The binder covers a patch on a thioredoxin domain-containing protein from Burkholderiales, where a tryptophan and several other nonpolar residues lie beside exposed loop backbone, with acidic side chains around the rim. Every structure and outcome here is computed, and none has been confirmed by experiment.

Target sequence: MTAAPSSSSHDPGWQAICLCAEWCGVCREWEGVFETLSRSFPQVRFDWVDVEDEADALGELDIETFPTLLVAHGDRACFFGAVEPSSTQVSRLLDRLLADPHARRSESTEGHLLLHRLRASVLPKR

Starting binder, a helical minibinder of 63 residues: GYRYIMKRMLRELARRVSAREYEKFRLMFKFFKRYRRRGNYRRAYEIFRAFRYRARRYLPYLQ

Predicted starting complex, target first:
Amino acid sequence: MTAAPSSSSHDPGWQAICLCAEWCGVCREWEGVFETLSRSFPQVRFDWVDVEDEADALGELDIETFPTLLVAHGDRACFFGAVEPSSTQVSRLLDRLLADPHARRSESTEGHLLLHRLRASVLPKR
Amino acid sequence: GYRYIMKRMLRELARRVSAREYEKFRLMFKFFKRYRRRGNYRRAYEIFRAFRYRARRYLPYLQ
């Protein structure tokens, strides 16, 4: 089944937001790989956020390490956590999330709050 | 080690930079500690170097 235009009006969209910092070497290496990975998931909007630019939105949220990924389906934060900077491992994660878009066990309250803050401040401009 | 050095620099930076700049240094230190705690000493050291380099503008003794 093709991703027909009609899906945009009735299906919630997918978004993958990578949180990183320029002073972290893994982030510089990962940025290009993350962009290339987006081509394998045309149904997912990929966004890159520098944590220094969005310190207010992060507030006191406890990000473990970089890269950290926030994946949303519509308004629901389906995954929020540190990931290995591996296209294979991130692809597997995305495949699992896309395969079960309504699973509540992957839902993240902290991710939900961050998603809405980011969408209010930065992501509408992209 | 590097943790103690960064704590000392943070104390000096608190007196020399804006609150906004200070929070950026504090964020770098937070992630330095997280990588160190997870045993990723290479990534922790990269952060220390970036921290020290940025701090040179405000702490002349680092030149």

Each candidate is made from the working design, the best so far, and compared with it. Mutations are always in the binder.

Is predicted binding lower or higher after L27D, F31V and R34Y in helix 2? L27 and F31 rest on target W23, and F31 also covers target I63 through F66. R34 forms a salt bridge with target D62, hydrogen-bonds to the I63 backbone and touches E64.

Result: Lower. The binder cannot be placed reliably. Lost nonpolar cover and a broken salt bridge are plausible causes, though their effects cannot be separated.

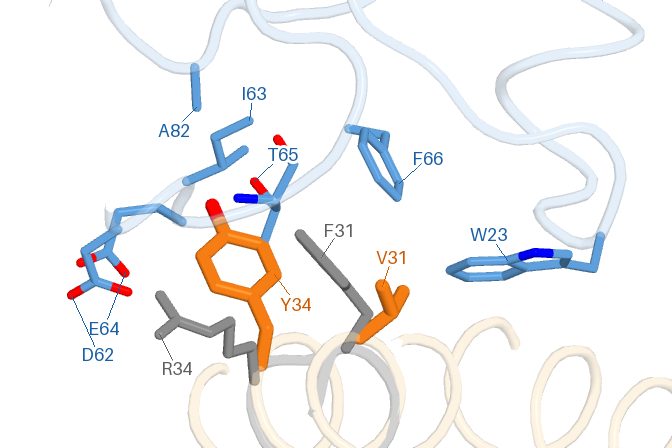
F31V and R34Y are overlaid on the earlier pose, with old side chains gray, new ones orange, and target residues including W23, D62 and F66 blue. Throughout, dashed lines are the polar contacts of just the one model drawn; the text counts only contacts that most of the models share.

Can Y35H, R38L and R54M be regarded as beneficial? Y35 touches target C24 and T65 and hydrogen-bonds to the F66 backbone. R38 pairs with target E64 and touches T65, while R54 pairs with target E52.

Result: No, they are predicted to be detrimental. No dependable pose emerges, perhaps partly because leucine and methionine cannot form salt bridges with the acidic rim.

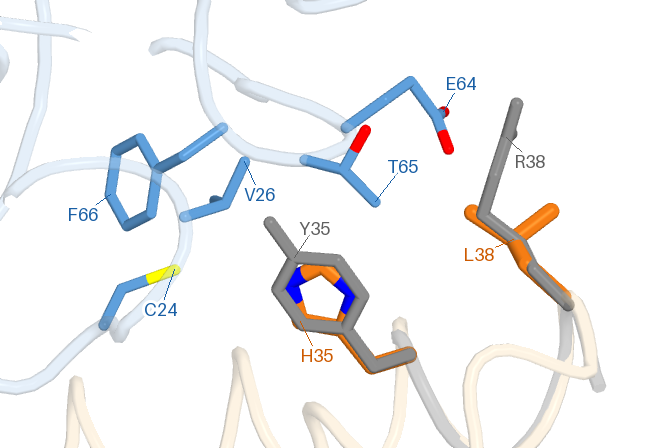
Y35H and R38L are overlaid on the earlier pose near target C24, E64, T65 and F66.

Do Y35M and R43W help, hurt or make no difference? Y35 meets target C24, T65 and F66, while R43, in helix 3, lies against target V26 and pairs with E29.

Result: They hurt predicted binding and leave the placement uncertain. Methionine lacks the tyrosine hydroxyl and tryptophan lacks the arginine charge, and either loss could matter.

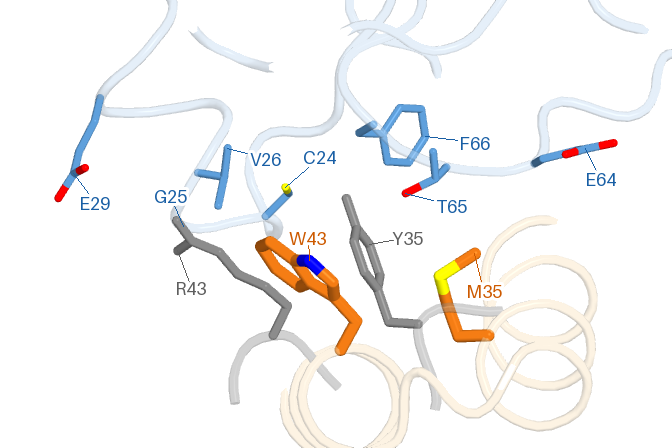
Y35M and R43W appear with target C24, V26, E29, T65 and F66.

Is K24R bad news for binding? This helix 2 lysine lies against target E52.

Result: Yes, predicted binding suffers, and the pose is unclear. The positive charge is preserved, so the broader tip of arginine may be the difficulty.

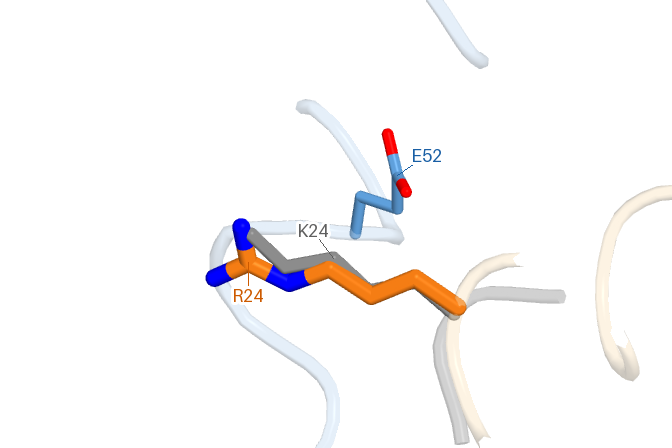
K24R appears beside target E52.

Does modelled binding fall or rise with K24E and E46R? K24 touches target E52, while E46, in helix 3, only grazes target W23, G25 and V26.

Result: It falls, with no trustworthy pose. The new glutamate could repel target E52, although E46R may also contribute.

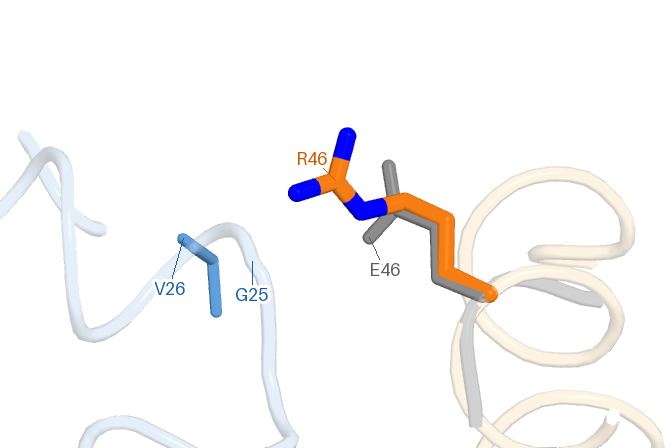
E46R is overlaid on the earlier pose near target G25 and V26.

Is R54Q beneficial for engaging the target? The arginine reaches from helix 3 to form a salt bridge with target E52.

Result: No, it is computed to be detrimental, and the new contacts cannot be read reliably. Glutamine is polar but uncharged, which suggests that the charge pairing matters.

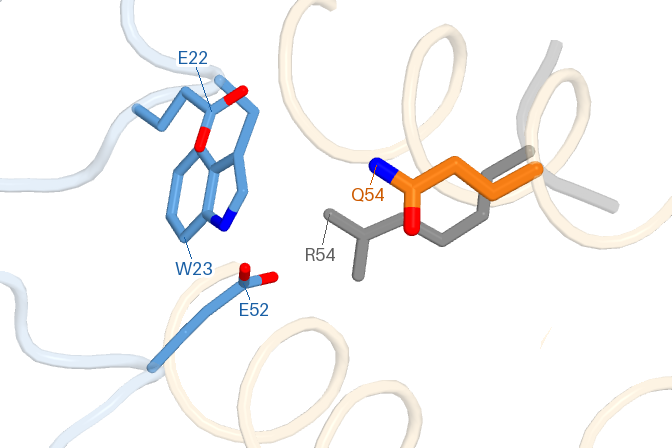
R54Q appears with target E22, W23 and E52.

How does K7E rate: helpful, harmful or neutral? K7 sits in helix 1 and makes no lasting contact with the target.

Result: Helpful in the prediction, so this candidate replaces the start as the working design. E7 makes no lasting contact either, and binder F31 loses its packing against target T65. The contacts do not explain the gain, but an acidic residue might ease repulsion within this very positive binder.

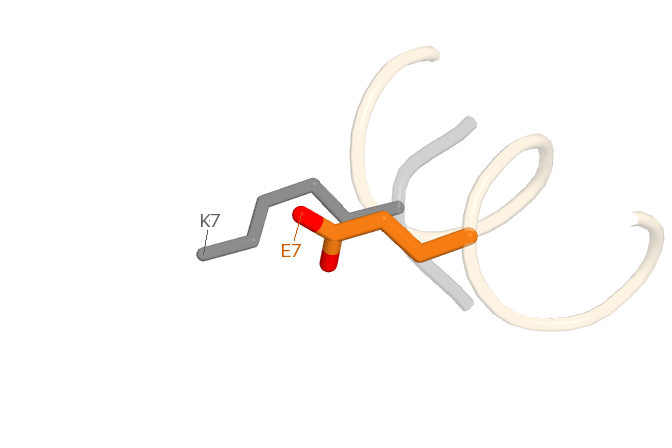
K7E is shown with no target residue close enough to draw.

Are Y35T and I47K bad news? Y35 touches target C24 and T65 and bonds to the F66 backbone, while I47, in helix 3, rests on target W23.

Result: Yes, predicted binding suffers badly, and no pose can be trusted. Threonine may be too short to reach the target backbone, and lysine would bring a charge to a nonpolar contact.

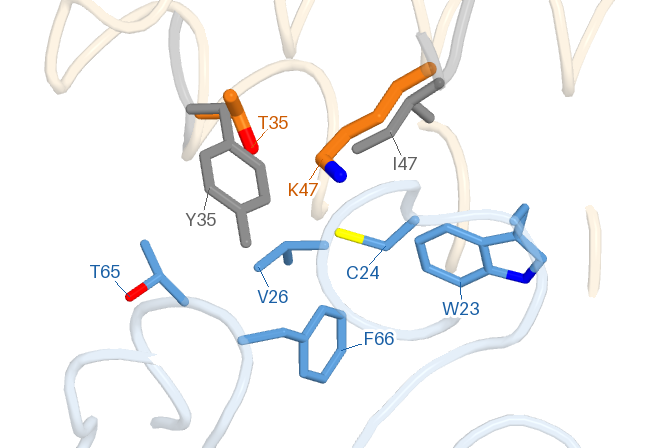
Y35T and I47K are overlaid on the earlier pose near target W23, C24, T65 and F66.

Is binding expected to be lower or higher after K24V, which replaces the lysine lying against target E52?

Result: Lower, with the placement unresolved. Valine is short, uncharged and less suited to a helix. Since arginine also loses, the site may prefer lysine's combination of charge and slender reach.

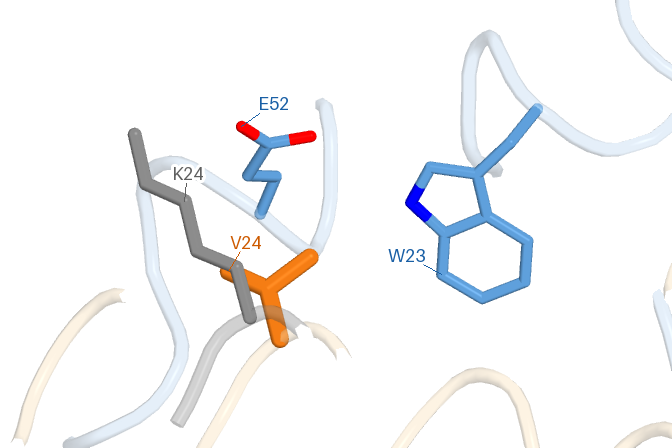
K24V appears with target W23 and E52.

Can F31Y be counted as beneficial? In the working design, this central phenylalanine nestles against target W23, I63 and F66.

Result: Yes, it benefits predicted binding and is kept. Y31 retains that packing and adds a hydrogen bond to the target I63 backbone. Binder R20 and K30 gain salt bridges with target D56 and D62 respectively, binder R34 bonds to the target E64 backbone, and binder L27 loses contact with target V51. The hydroxyl probably satisfies exposed loop backbone while the ring preserves the nonpolar fit.

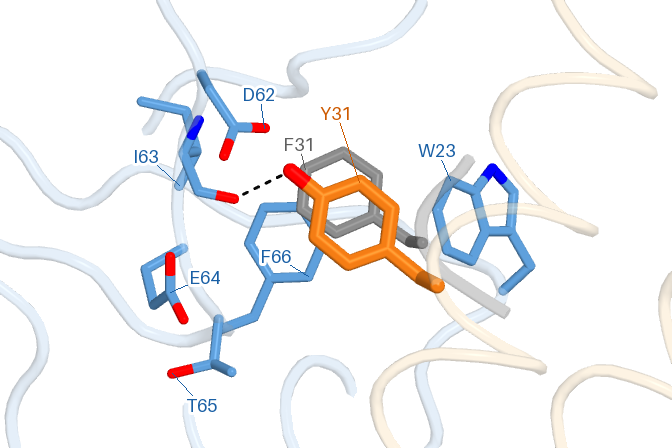
F31Y appears with target W23 and D62 through F66.

Do R8E and R36A help, hurt or leave things unchanged? These arginines, in helices 1 and 2, have no consistent partner on the target.

Result: They help modelled binding and are carried forward. Neither new residue finds a steady partner, but binder Y35 trades packing against target T65 for a hydrogen bond to it. Reduced surplus positive charge is again a possible reason.

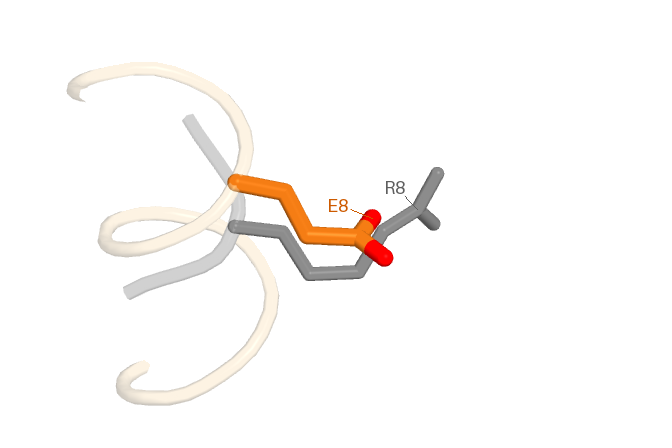
R8E is shown with no target residue within drawing range.

Do A19R, E46D and R57K spell trouble for binding? A19 in helix 2 and R57 in helix 3 lack stable target contacts, while E46 at this stage hydrogen-bonds to the backbone of target G25.

Result: No, predicted binding rises, and all three are kept. R19 and K57 still lack stable contacts, and D46 merely brushes target W23 and G25. Binder R43 gains a bond to the target F66 backbone, and binder Y35 returns from bonding with target T65 to packing against it. The shorter aspartate might let R43 settle differently, but no mutation is tested alone.

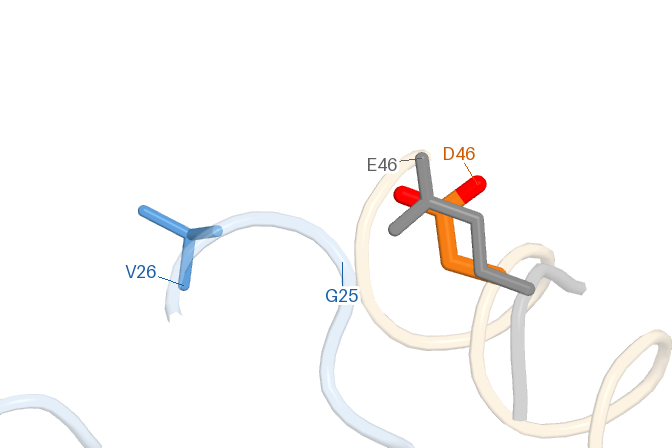
E46D appears beside target G25 and V26.

Is computed binding lower or higher after Y4R, E21M and N40E? The positions lie in helix 1, helix 2 and a loop, and none regularly touches the target.

Result: Higher, and all three join the working design, still without regular target contacts. The salt bridge from binder R20 to target D56 reappears, as does the hydrogen bond from binder Y35 to target T65. The effect seems indirect, and because net positive charge rises here, charge reduction cannot explain every gain.

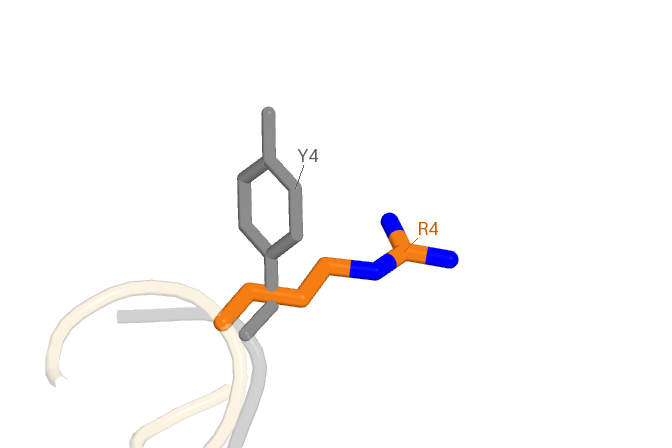
Y4R is shown with no target residue near enough to include.

Can K24R be regarded as beneficial in the present working design? The lysine still lies against target E52.

Result: No, it is predicted to be strongly detrimental, and the binder has no reliable placement. Seeing this in two backgrounds strengthens the inference that positive charge alone is insufficient here.

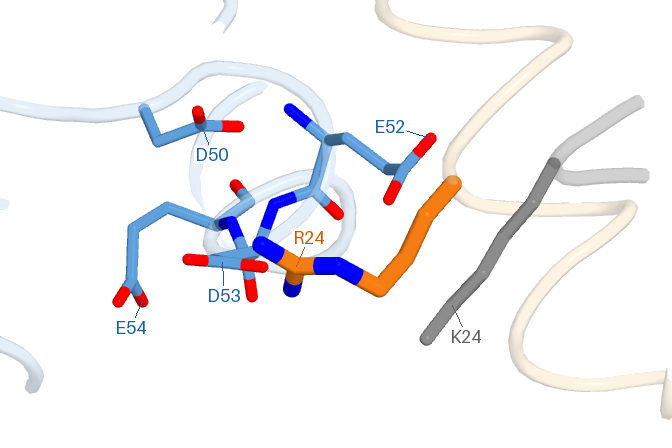
K24R is overlaid on the earlier pose near target D50, E52, D53 and E54.

How does I47L rate: helpful, harmful or neutral? The isoleucine presses against target W23.

Result: Very harmful to predicted binding. L47 still touches W23, but binder Y35 loses its packing against target T65 and its bond to the F66 backbone, and binder R43 leaves target V26. Leucine has the same size but branches differently, which may shift how the helices sit on the target.

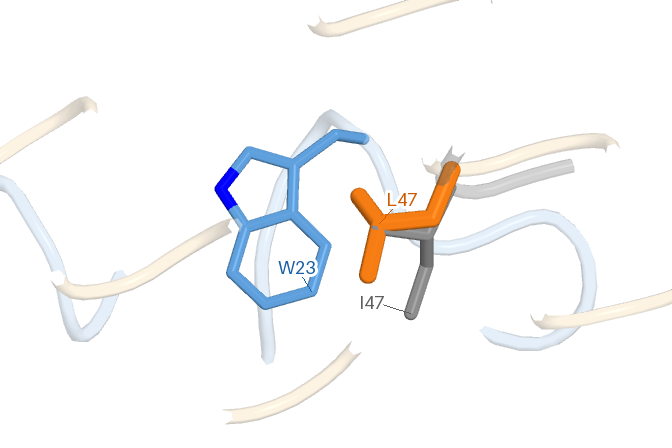
I47L appears beside target W23.

Are M28F and R43A bad news for binding? M28, in helix 2, rests on target W23, while R43 touches target V26 and bonds to the F66 backbone.

Result: Yes, modelled binding drops sharply, leaving no dependable pose. A rigid ring could crowd target W23, and alanine probably cannot reach the arginine's partners. Either or both may be responsible.

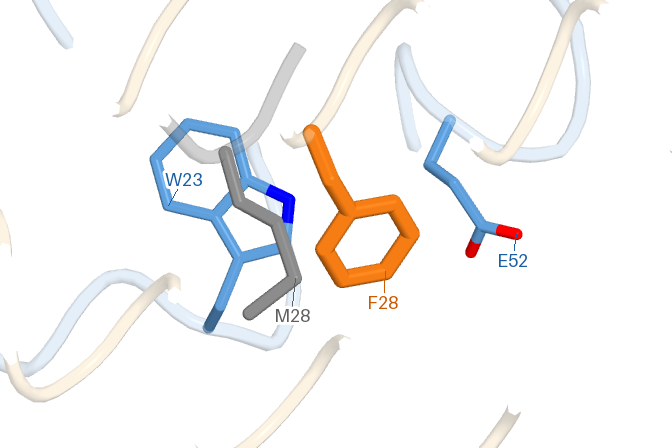
M28F appears with target W23 and E52.

The best design overall carries Y4R, K7E, R8E, A19R, E21M, F31Y, R36A, N40E, E46D and R57K. It is predicted to bind far better than the start, and its interface is modelled with confidence.

Final sequence: GYRRIMEEMLRELARRVSRRMYEKFRLMFKYFKRYARRGEYRRAYDIFRAFRYRARKYLPYLQ

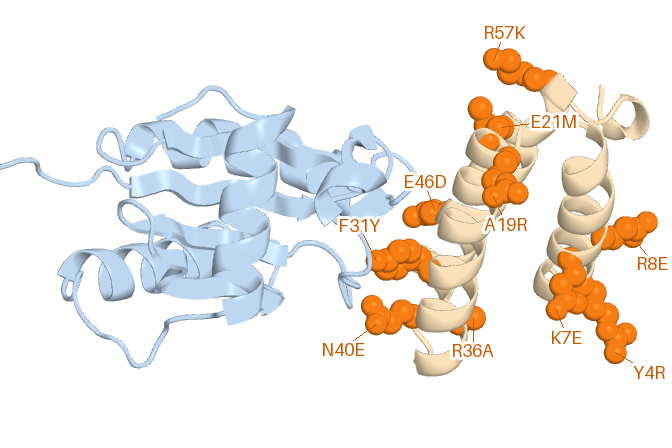
The final complex shows the target in pale blue and the binder in pale orange, with side chains that differ from the start as orange spheres.

What does this target want from a binder? The predictions favor nonpolar cover for target W23, supplied by binder L27, M28, Y31, I47 and A50, with isoleucine preferred to leucine at 47. They also favor hydrogen bonds to the backbone of the target loop from I63 to F66, supplied by binder Y31, R34, Y35 and R43. Tyrosine at 31 is the one interface improvement shown in isolation.

Around the rim, the favored design sets positive binder side chains against target acids: R20 at D56, K30 and R34 at D62, R38 at E64, and K24 and R54 at E52. Mutations outside the interface can also help, for less certain reasons. The predictions argue against replacing K24 or neutralizing R54 and, on the weaker evidence of combined mutations, against shrinking the rings at 31 and 35 or putting charges at 27 and 47 against the target tryptophan.